A phenylalanine near the N terminus of bacterial 50S ribosomal protein L29 stood out as the lone aromatic residue in a largely helical site of aliphatic, polar and charged side chains. All structures and binding outcomes described here were computed predictions, and none was measured.

Target sequence: MSFVSQIMRKASIVERSEVPTQEKATKFEELVDEAGMIRDRMEASFKRLSSNEMETLGPGRRKEIAQLTETILKLKSKRKEFRSETIH

Starting minibinder, 68 residues: SGKSPKQTIKDSKAEIKKLKKLLKAAQAAFDNGENLPVDKNYDIWERIGSYQVRIKVAQNAIAKGEAA

Predicted complex (target, then binder):
């Protein structure tokens, strides 16, 4: 199971919950922070790859980092939607 | 006295299978109401990568040995 799948599964549970929309926005902020920490760890690990490791792991890890970055942008967009919906 | 490259590939693939089972178990536990252990899952993900590199190194050793 990829980290994108893990984060998006948590996001789906929050979206389907019956909690207030402002609480959904807060929970999505937590998901953005969590995904950001994972991405930062992946980037640090990626920078430490030796030439041999880069040949084997580099392309796949670059793709995973890019997918996680895209996921973070989606989560931020959804959080903005939730914050807009709390306006009476 | 160490492992042959072919045995290393076999053992590394078995370890990756075990690690993937741990990720699946963590997901199943999450579906049943337990917390998702992101830090532990990150460590498992890095270990899978290490075994993938071991497999590639062993494959290269077999290719060099067959060419010699």
């Amino acid at each position: 199971m990829s980290f994108v799948s893990q984060i998006m599964r948590k996001a789906s549970i929050v979206e389907r919950s019956e909690v207030p929309t402002q609480e959904k926005a807060t929970k999505f902020e937590e998901l953005v922070d969590e995904a950001g920490m994972i991405r930062d760890r992946m980037e640090a690990s990626f920078k430490r790859l030796s030439s041999n490791e880069m040949e084997t792991l580099g392309p796949g890890r670059r793709k995973e980092i890019a997918q996680l970055t895209e996921t973070i942008l989606k989560l931020k967009s959804k959080r903005k939607e939730f914050r807009s919906e709390t306006i009476h | 006295s160490g492992k042959s490259p072919k045995q290393t590939i076999k053992d590394s693939k078995a370890e990756i299978k075990k690690l993937k089972k741990l990720l699946k178990a963590a997901q199943a536990a999450f579906d049943n109401g337990e917390n998702l252990p992101v830090d532990k899952n990150y460590d498992i993900w890095e270990r899978i990568g290490s075994y993938q590199v071991r497999i590639k190194v062993a494959q290269n050793a077999i290719a060099k040995g067959e060419a010699a």

The binder's second helix supplied most of the starting interface. Its Tyr42 and Trp45 met that phenylalanine, target Phe3, its Asp39 and Asp43 paired with target Arg41, and its Val53 lay against target Glu53, Thr56 and Leu57. The first helix and the following loop covered the target's N-terminal stretch. Each mutant was built on and compared with the baseline, the best design up to that point.

The Gln27Ile, Glu46Tyr mutant showed essentially no change in predicted affinity. Binder Gln27 had rested on target Met1, and isoleucine extended that contact to Gln6 and Arg9. Binder Glu46 had hydrogen-bonded to target Ser45, whereas tyrosine only grazed Ser45 and Arg61. Added packing may have offset the lost bond. The starting design remained the baseline.

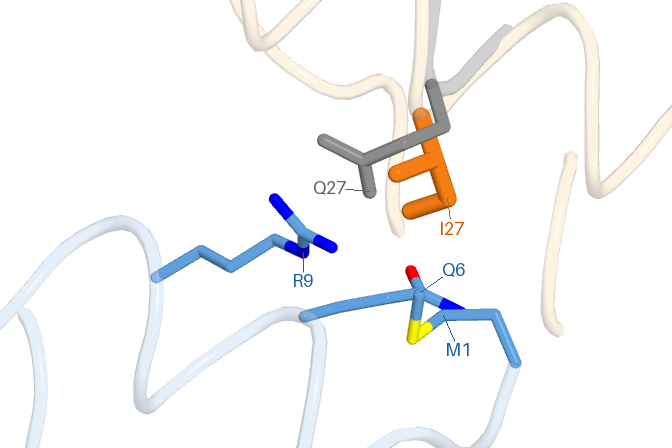
Gln27Ile is shown with the old side chain in gray, the new one in orange, and target Met1, Gln6 and Arg9 in blue. Each close-up shows one of several predicted models, with close polar atoms joined by dashes; the description keeps to bonds found in a majority of the models.

With Asn41Asp and Val53Lys, the complex was predicted to form far less readily. Binder Asn41 had hydrogen-bonded to target Gln6, and binder Val53 had sat against target Leu57 and its neighbors. The mutant could not be placed reliably. A long, charged lysine may have suited that partly nonpolar patch poorly, but the aspartate could also have contributed.

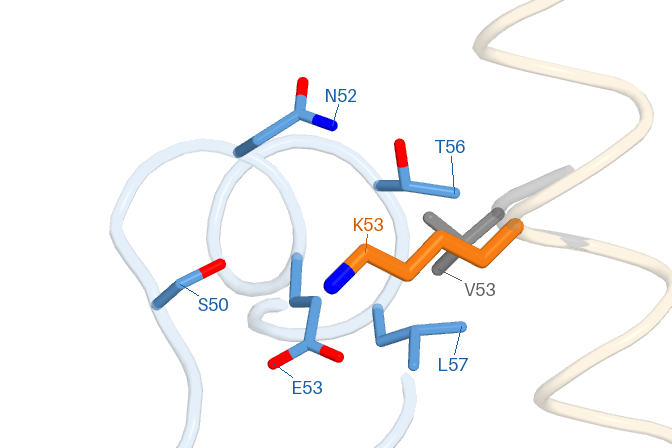
Val53Lys is overlaid on the baseline pose near target Asn52, Glu53, Thr56 and Leu57.

Asp43Met with Lys56Leu appeared to leave modelled affinity far lower. The swaps removed the binder's Asp43 salt bridge to target Arg41 and a lysine that only brushed target Thr56. Two charged side chains became hydrophobic, but without a dependable model of the complex, the loss could not be traced to either.

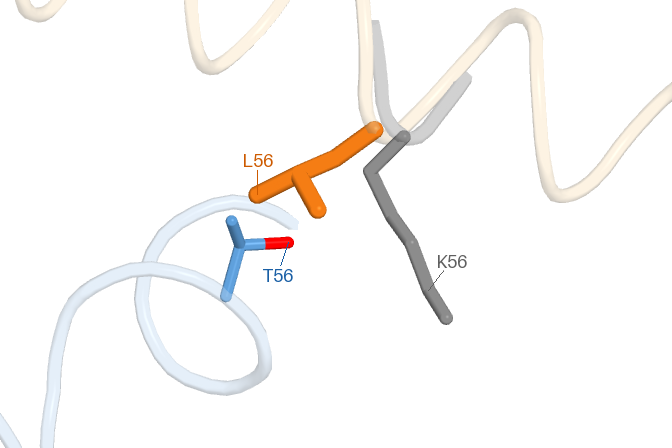
Lys56Leu is overlaid on the baseline pose beside target Thr56.

Tyr42Gly and Gln52Ser were examined together, and predicted binding was greatly diminished. Binder Tyr42 had nestled among target Phe3, Ile38, Arg41 and Met42 and hydrogen-bonded to the Arg41 backbone, while binder Gln52 had only skimmed target Thr56 and Leu57. No convincing bound arrangement emerged. Glycine offers no side chain and tends to weaken helices, which made it the likelier cause.

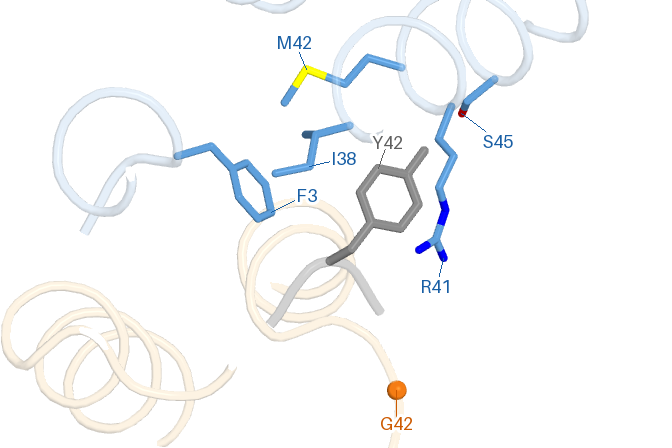
Tyr42Gly is overlaid on the baseline pose among target Phe3, Ile38, Arg41, Met42 and Ser45.

The Leu23Ala, Asn41Leu mutant was expected to bind about as well as the baseline, and was not kept. Binder position 23 had no lasting target contact either way. Binder Leu41 traded the hydrogen bond to target Gln6 for packing against Phe3, and binder Gln27 took over bonding to Gln6. Other contacts lapsed, including binder Asp43's salt bridge, suggesting that this bridge was dispensable.

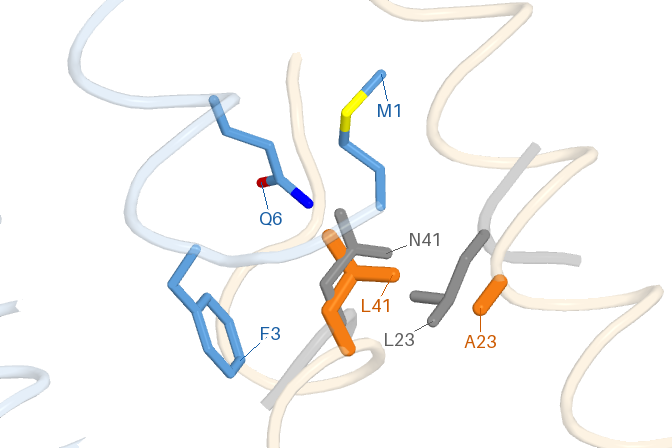
Asn41Leu and Leu23Ala are shown with target Met1, Phe3 and Gln6.

Scored against the target, Lys56Phe with Val57Ile gave a large loss in predicted affinity. Binder Lys56 had scarcely reached target Thr56, and binder Val57 had no regular partner on the target. The mutant's placement was uncertain, and these sparse contacts did not explain the loss.

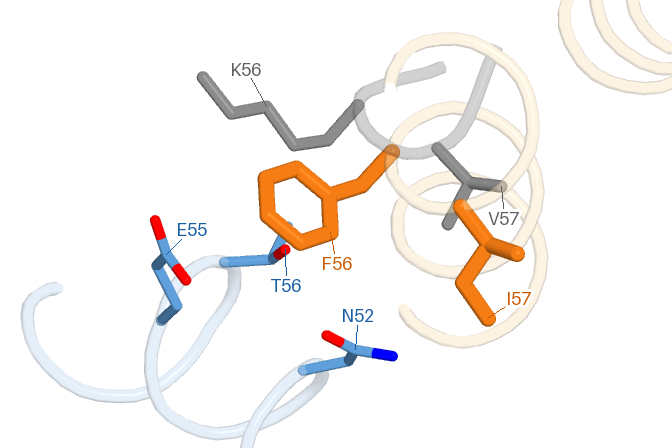
Lys56Phe and Val57Ile are shown with target Asn52, Glu55 and Thr56.

When the binder took on Asp39Trp and Lys56His, the complex was expected to form less readily. Tryptophan could not reproduce binder Asp39's salt bridge with target Arg41, a plausible cost. However, the binder's lysine near target Thr56 was replaced too, and no trustworthy structure was available to separate the effects.

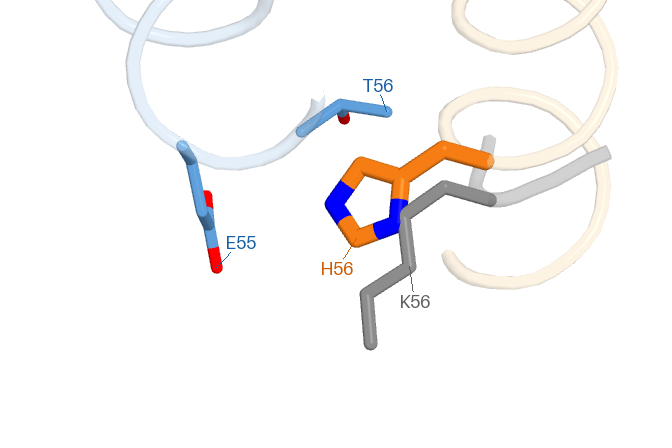
Lys56His is shown beside target Glu55 and Thr56.

Asp31Tyr and Leu36Tyr seemed to leave computed affinity about where it was. Binder Tyr31 replaced a salt bridge to target Arg9 with a hydrogen bond and packing against the same residue. In the binder's loop, Leu36 had leaned on target Gln6 and Lys10, whereas tyrosine engaged only Gln6 but added a hydrogen bond. These looked like even trades on a polar surface, and the baseline stood.

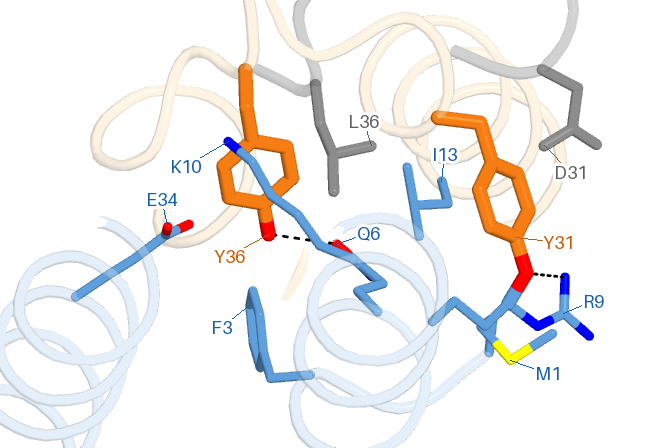
Leu36Tyr and Asp31Tyr are shown with target residues including Gln6, Arg9 and Lys10.

Gln27Arg was tried with Val38Glu, and modelled binding was probably diminished. Binder position 27 left target Met1 for Gln6 and Arg9, bringing two positive charges together. Binder position 38 gave up hydrophobic contact with target Ile38 and put an acid near target Glu34. Either repulsion could have hurt, as could the lost packing between binder Tyr42 and target Phe3.

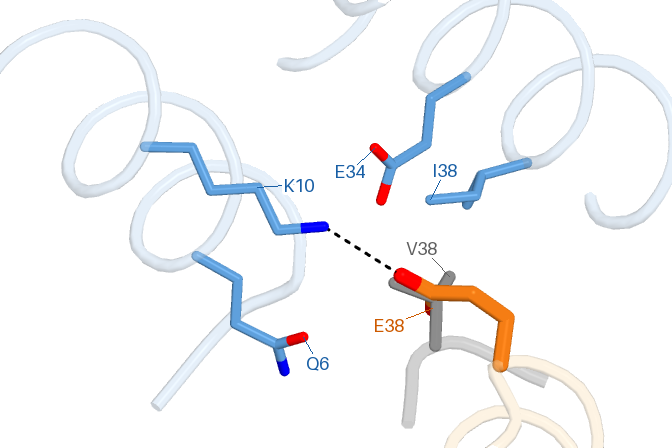
Val38Glu is shown with target Gln6, Lys10, Glu34 and Ile38.

The Trp45Asn mutant was predicted to bind about as tightly as the baseline, which stayed in place. The binder's tryptophan had touched target Phe3 and Glu64, and asparagine kept only Phe3. Meanwhile, binder Glu46 gained a salt bridge to target Arg61, and binder Asn41 settled against target Gln6. The large ring apparently offered no more than these adjustments could replace.

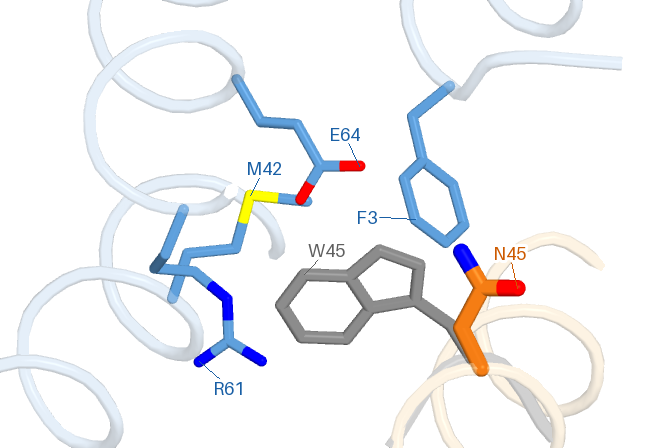
Trp45Asn is shown among target Phe3, Met42, Arg61 and Glu64.

The Asp31Ser, Lys56Pro mutant registered a loss in computed affinity. Serine removed the charge that had paired binder Asp31 with target Arg9, while proline put a helix breaker in the binder's second helix near target Thr56. The bound geometry was unresolved. Since an earlier mutant had tolerated losing Asp31, the proline was the stronger suspect.

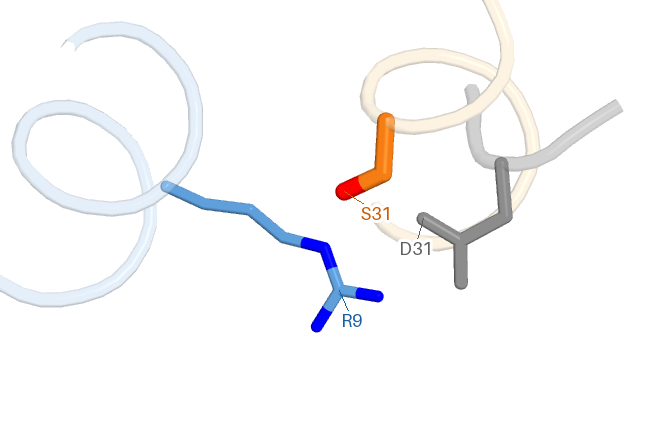
Asp31Ser is overlaid on the baseline pose next to target Arg9.

With Phe30Asn and Trp45Tyr, the complex was predicted to form more readily. Binder Tyr45 kept tryptophan's contacts with target Phe3 and Glu64, added Met42 and Arg61, and hydrogen-bonded to Glu64. Binder Glu46 also paired with target Arg61. In contrast, binder Asn30 only grazed target Gln6 and Lys10, where phenylalanine had covered Arg9, Lys10 and Ile13. A ring with a polar tip plausibly suited the mixed hydrophobic and charged surroundings of position 45, although neither swap was tested alone. Both entered the new baseline.

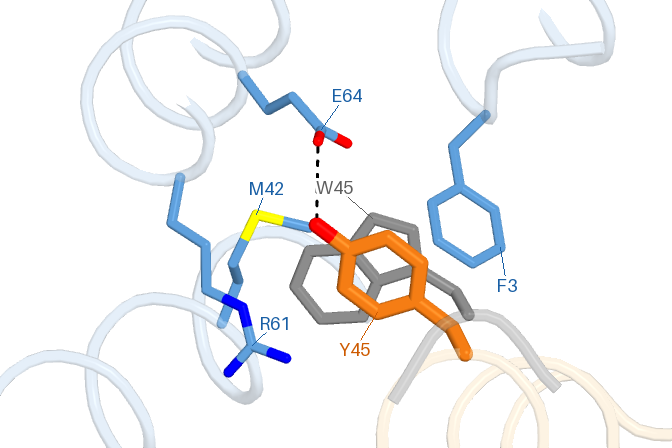
Trp45Tyr is shown among target Phe3, Met42, Arg61 and Glu64.

Asn41Arg appeared to leave predicted affinity higher. In this baseline, binder Asn41 had only light contact with target Phe3. The longer arginine reached target Glu34 and formed a salt bridge, which seemingly outweighed its closeness to the positive target Lys10. Elsewhere, binder Gln27 gained contacts with target Phe3 and Gln6, binder Asn35 hydrogen-bonded to target Lys10, and binder Asp31 lost its bridge to target Arg9. The swap was carried forward.

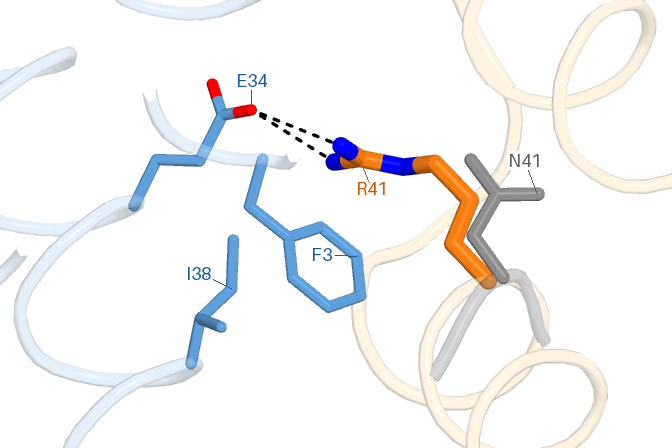
Asn41Arg is shown with target Phe3, Glu34 and Ile38.

Val53Phe was examined alone, and it diminished predicted binding. Like the binder's valine, phenylalanine touched target Glu53 and Thr56, but it met Asn52 in place of Leu57. Binder Asn35 also lost its bond to target Lys10. The ring may have been too bulky to sit where valine had, sacrificing a hydrophobic partner for a polar one.

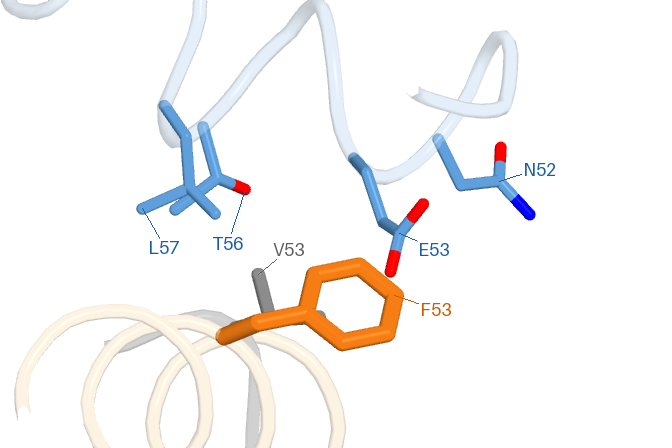
Val53Phe is shown with target Asn52, Glu53, Thr56 and Leu57.

The Tyr45Glu, Gln52Val mutant was expected to bind far less tightly than the baseline. Binder Tyr45 had lain against target Phe3, Met42, Arg61 and Glu64, hydrogen-bonding to the latter pair, and binder Gln52 had rested on target Leu57. New contacts could not be assigned with confidence. Exchanging the ring for an acid near target Glu64 was a likely cause, though valine may have shared the blame.

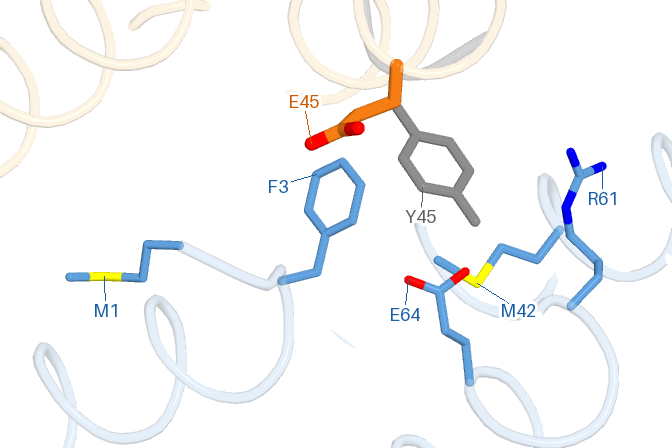
Tyr45Glu is shown with target Met1, Phe3, Met42, Arg61 and Glu64.

Tyr42Asn with Tyr45Leu produced a large loss in modelled affinity. Both binder tyrosines had contacted target Phe3 and Met42, and the mutant found no well-defined position on the target. Losing the ring at position 45 alone had been tolerated in the starting design, so this result pointed toward Tyr42, or toward losing both rings at once.

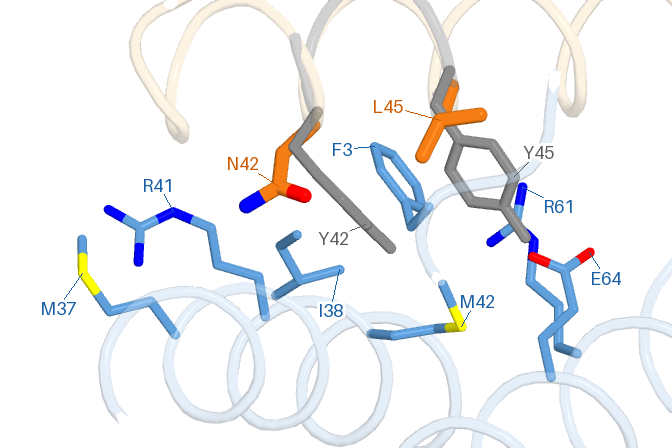
Tyr42Asn and Tyr45Leu are overlaid on the baseline pose near target Phe3, Arg41, Met42, Arg61 and Glu64.

Once the binder carried Asp39Glu and Gly49Val, the complex was predicted to form far less readily. Despite keeping its charge, binder Glu39 lost the salt bridge and hardly met target Arg41. Binder Val49 pressed on target Leu57, where glycine had only skirted Leu57 and Arg61. Contact with target Gln6 also passed from binder Gln27 to Asn30. Added bulk may have shifted the binder, but either swap could have been responsible.

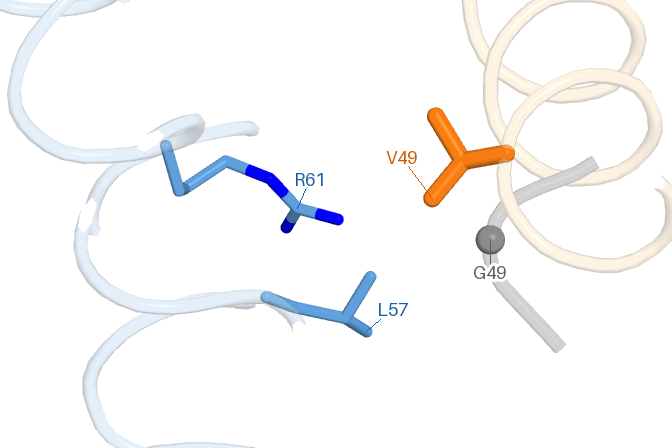
Gly49Val is shown beside target Leu57 and Arg61.

Gln27Arg and Tyr42Asp seemed to leave computed affinity far lower. Binder Gln27 had engaged target Met1, Phe3 and Gln6, and binder Tyr42 had fitted against target Phe3, Arg41 and Met42. The mutant yielded no reliable complex. Aspartate was presumably a poor substitute for a ring on that largely hydrophobic surface, and the new arginine may again have been repelled by target Arg9.

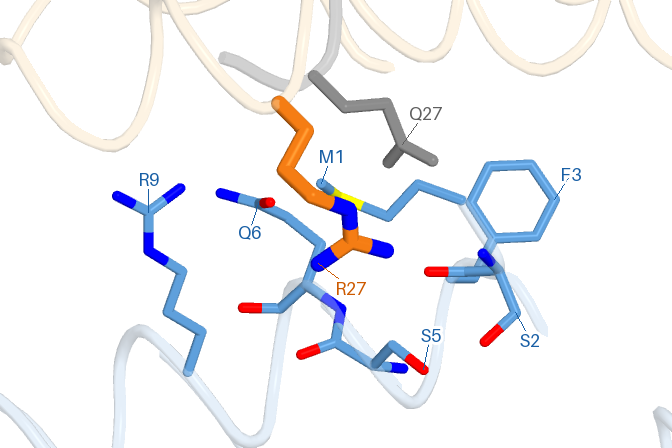
Gln27Arg is overlaid on the baseline pose near target Met1, Phe3, Gln6 and Arg9.

Asn30Phe and Asp43Ala were examined together, and predicted binding was enhanced. Binder Asn30 had held no stable contact, whereas the restored phenylalanine lay across target Met1, Ser2, Phe3 and Gln6, with a backbone hydrogen bond to Gln6. This was a different patch from the one it had first occupied. Binder Asp31 bonded to the backbone of target Met1, binder Glu34 paired with target Arg9, and binder Gln27 released target Phe3 and Gln6. Binder position 43 made no sustained contact before or after, so phenylalanine was the more visible contributor, though helix-favoring alanine may have helped. Both swaps were kept.

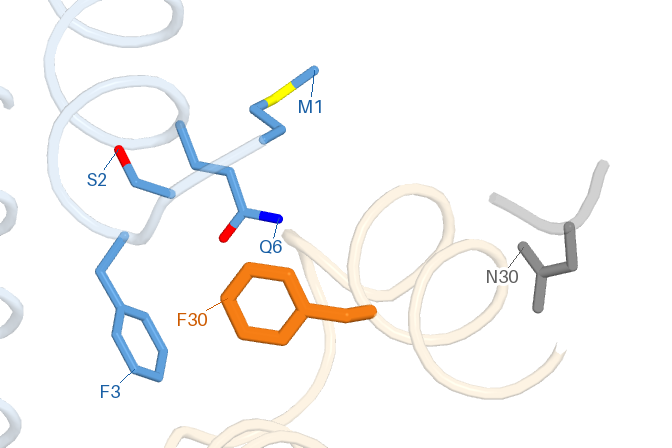
Asn30Phe is shown with target Met1, Ser2, Phe3 and Gln6, with the previous binder overlaid on the new pose.

That mutant was the best overall, with a confidently modelled interface and far better predicted binding than the start. Its net changes were Asn41Arg, Asp43Ala and Trp45Tyr.

Final sequence: SGKSPKQTIKDSKAEIKKLKKLLKAAQAAFDNGENLPVDKRYAIYERIGSYQVRIKVAQNAIAKGEAA

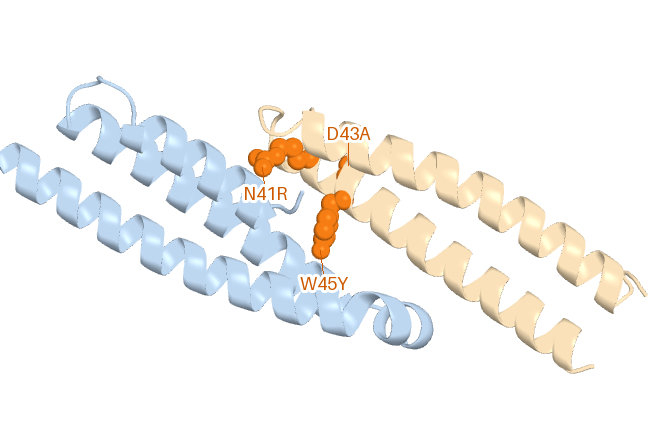
The final complex is shown with the target in pale blue, the binder in pale orange, and the side chains that differ from the start as orange spheres.

Overall, the predictions favored aromatic binder side chains around target Phe3: Phe30 across the target's N terminus, Tyr42 against target Arg41 and Met42, and Tyr45 reaching target Arg61 and Glu64. Around that core, they favored complementary charges, with binder Arg41 facing target Glu34, the only gain isolated by a single swap. The binder's acids Glu34, Asp39 and Glu46 faced target Arg9, Arg41 and Arg61, respectively. Compact valines at binder positions 38 and 53 suited target Ile38 and Leu57, while position 43 needed no charge.

The predictions disfavored a bulky ring at binder position 53. On the less direct evidence of paired swaps, they also argued against replacing the binder's Tyr42 or Asp39, enlarging its Gly49, or putting arginine at 27, lysine at 53 or an acid at 38 or 45. Every mutant that replaced binder Lys56 had weaker predicted binding, so keeping it looked prudent, although its slight contact with the target did not explain why.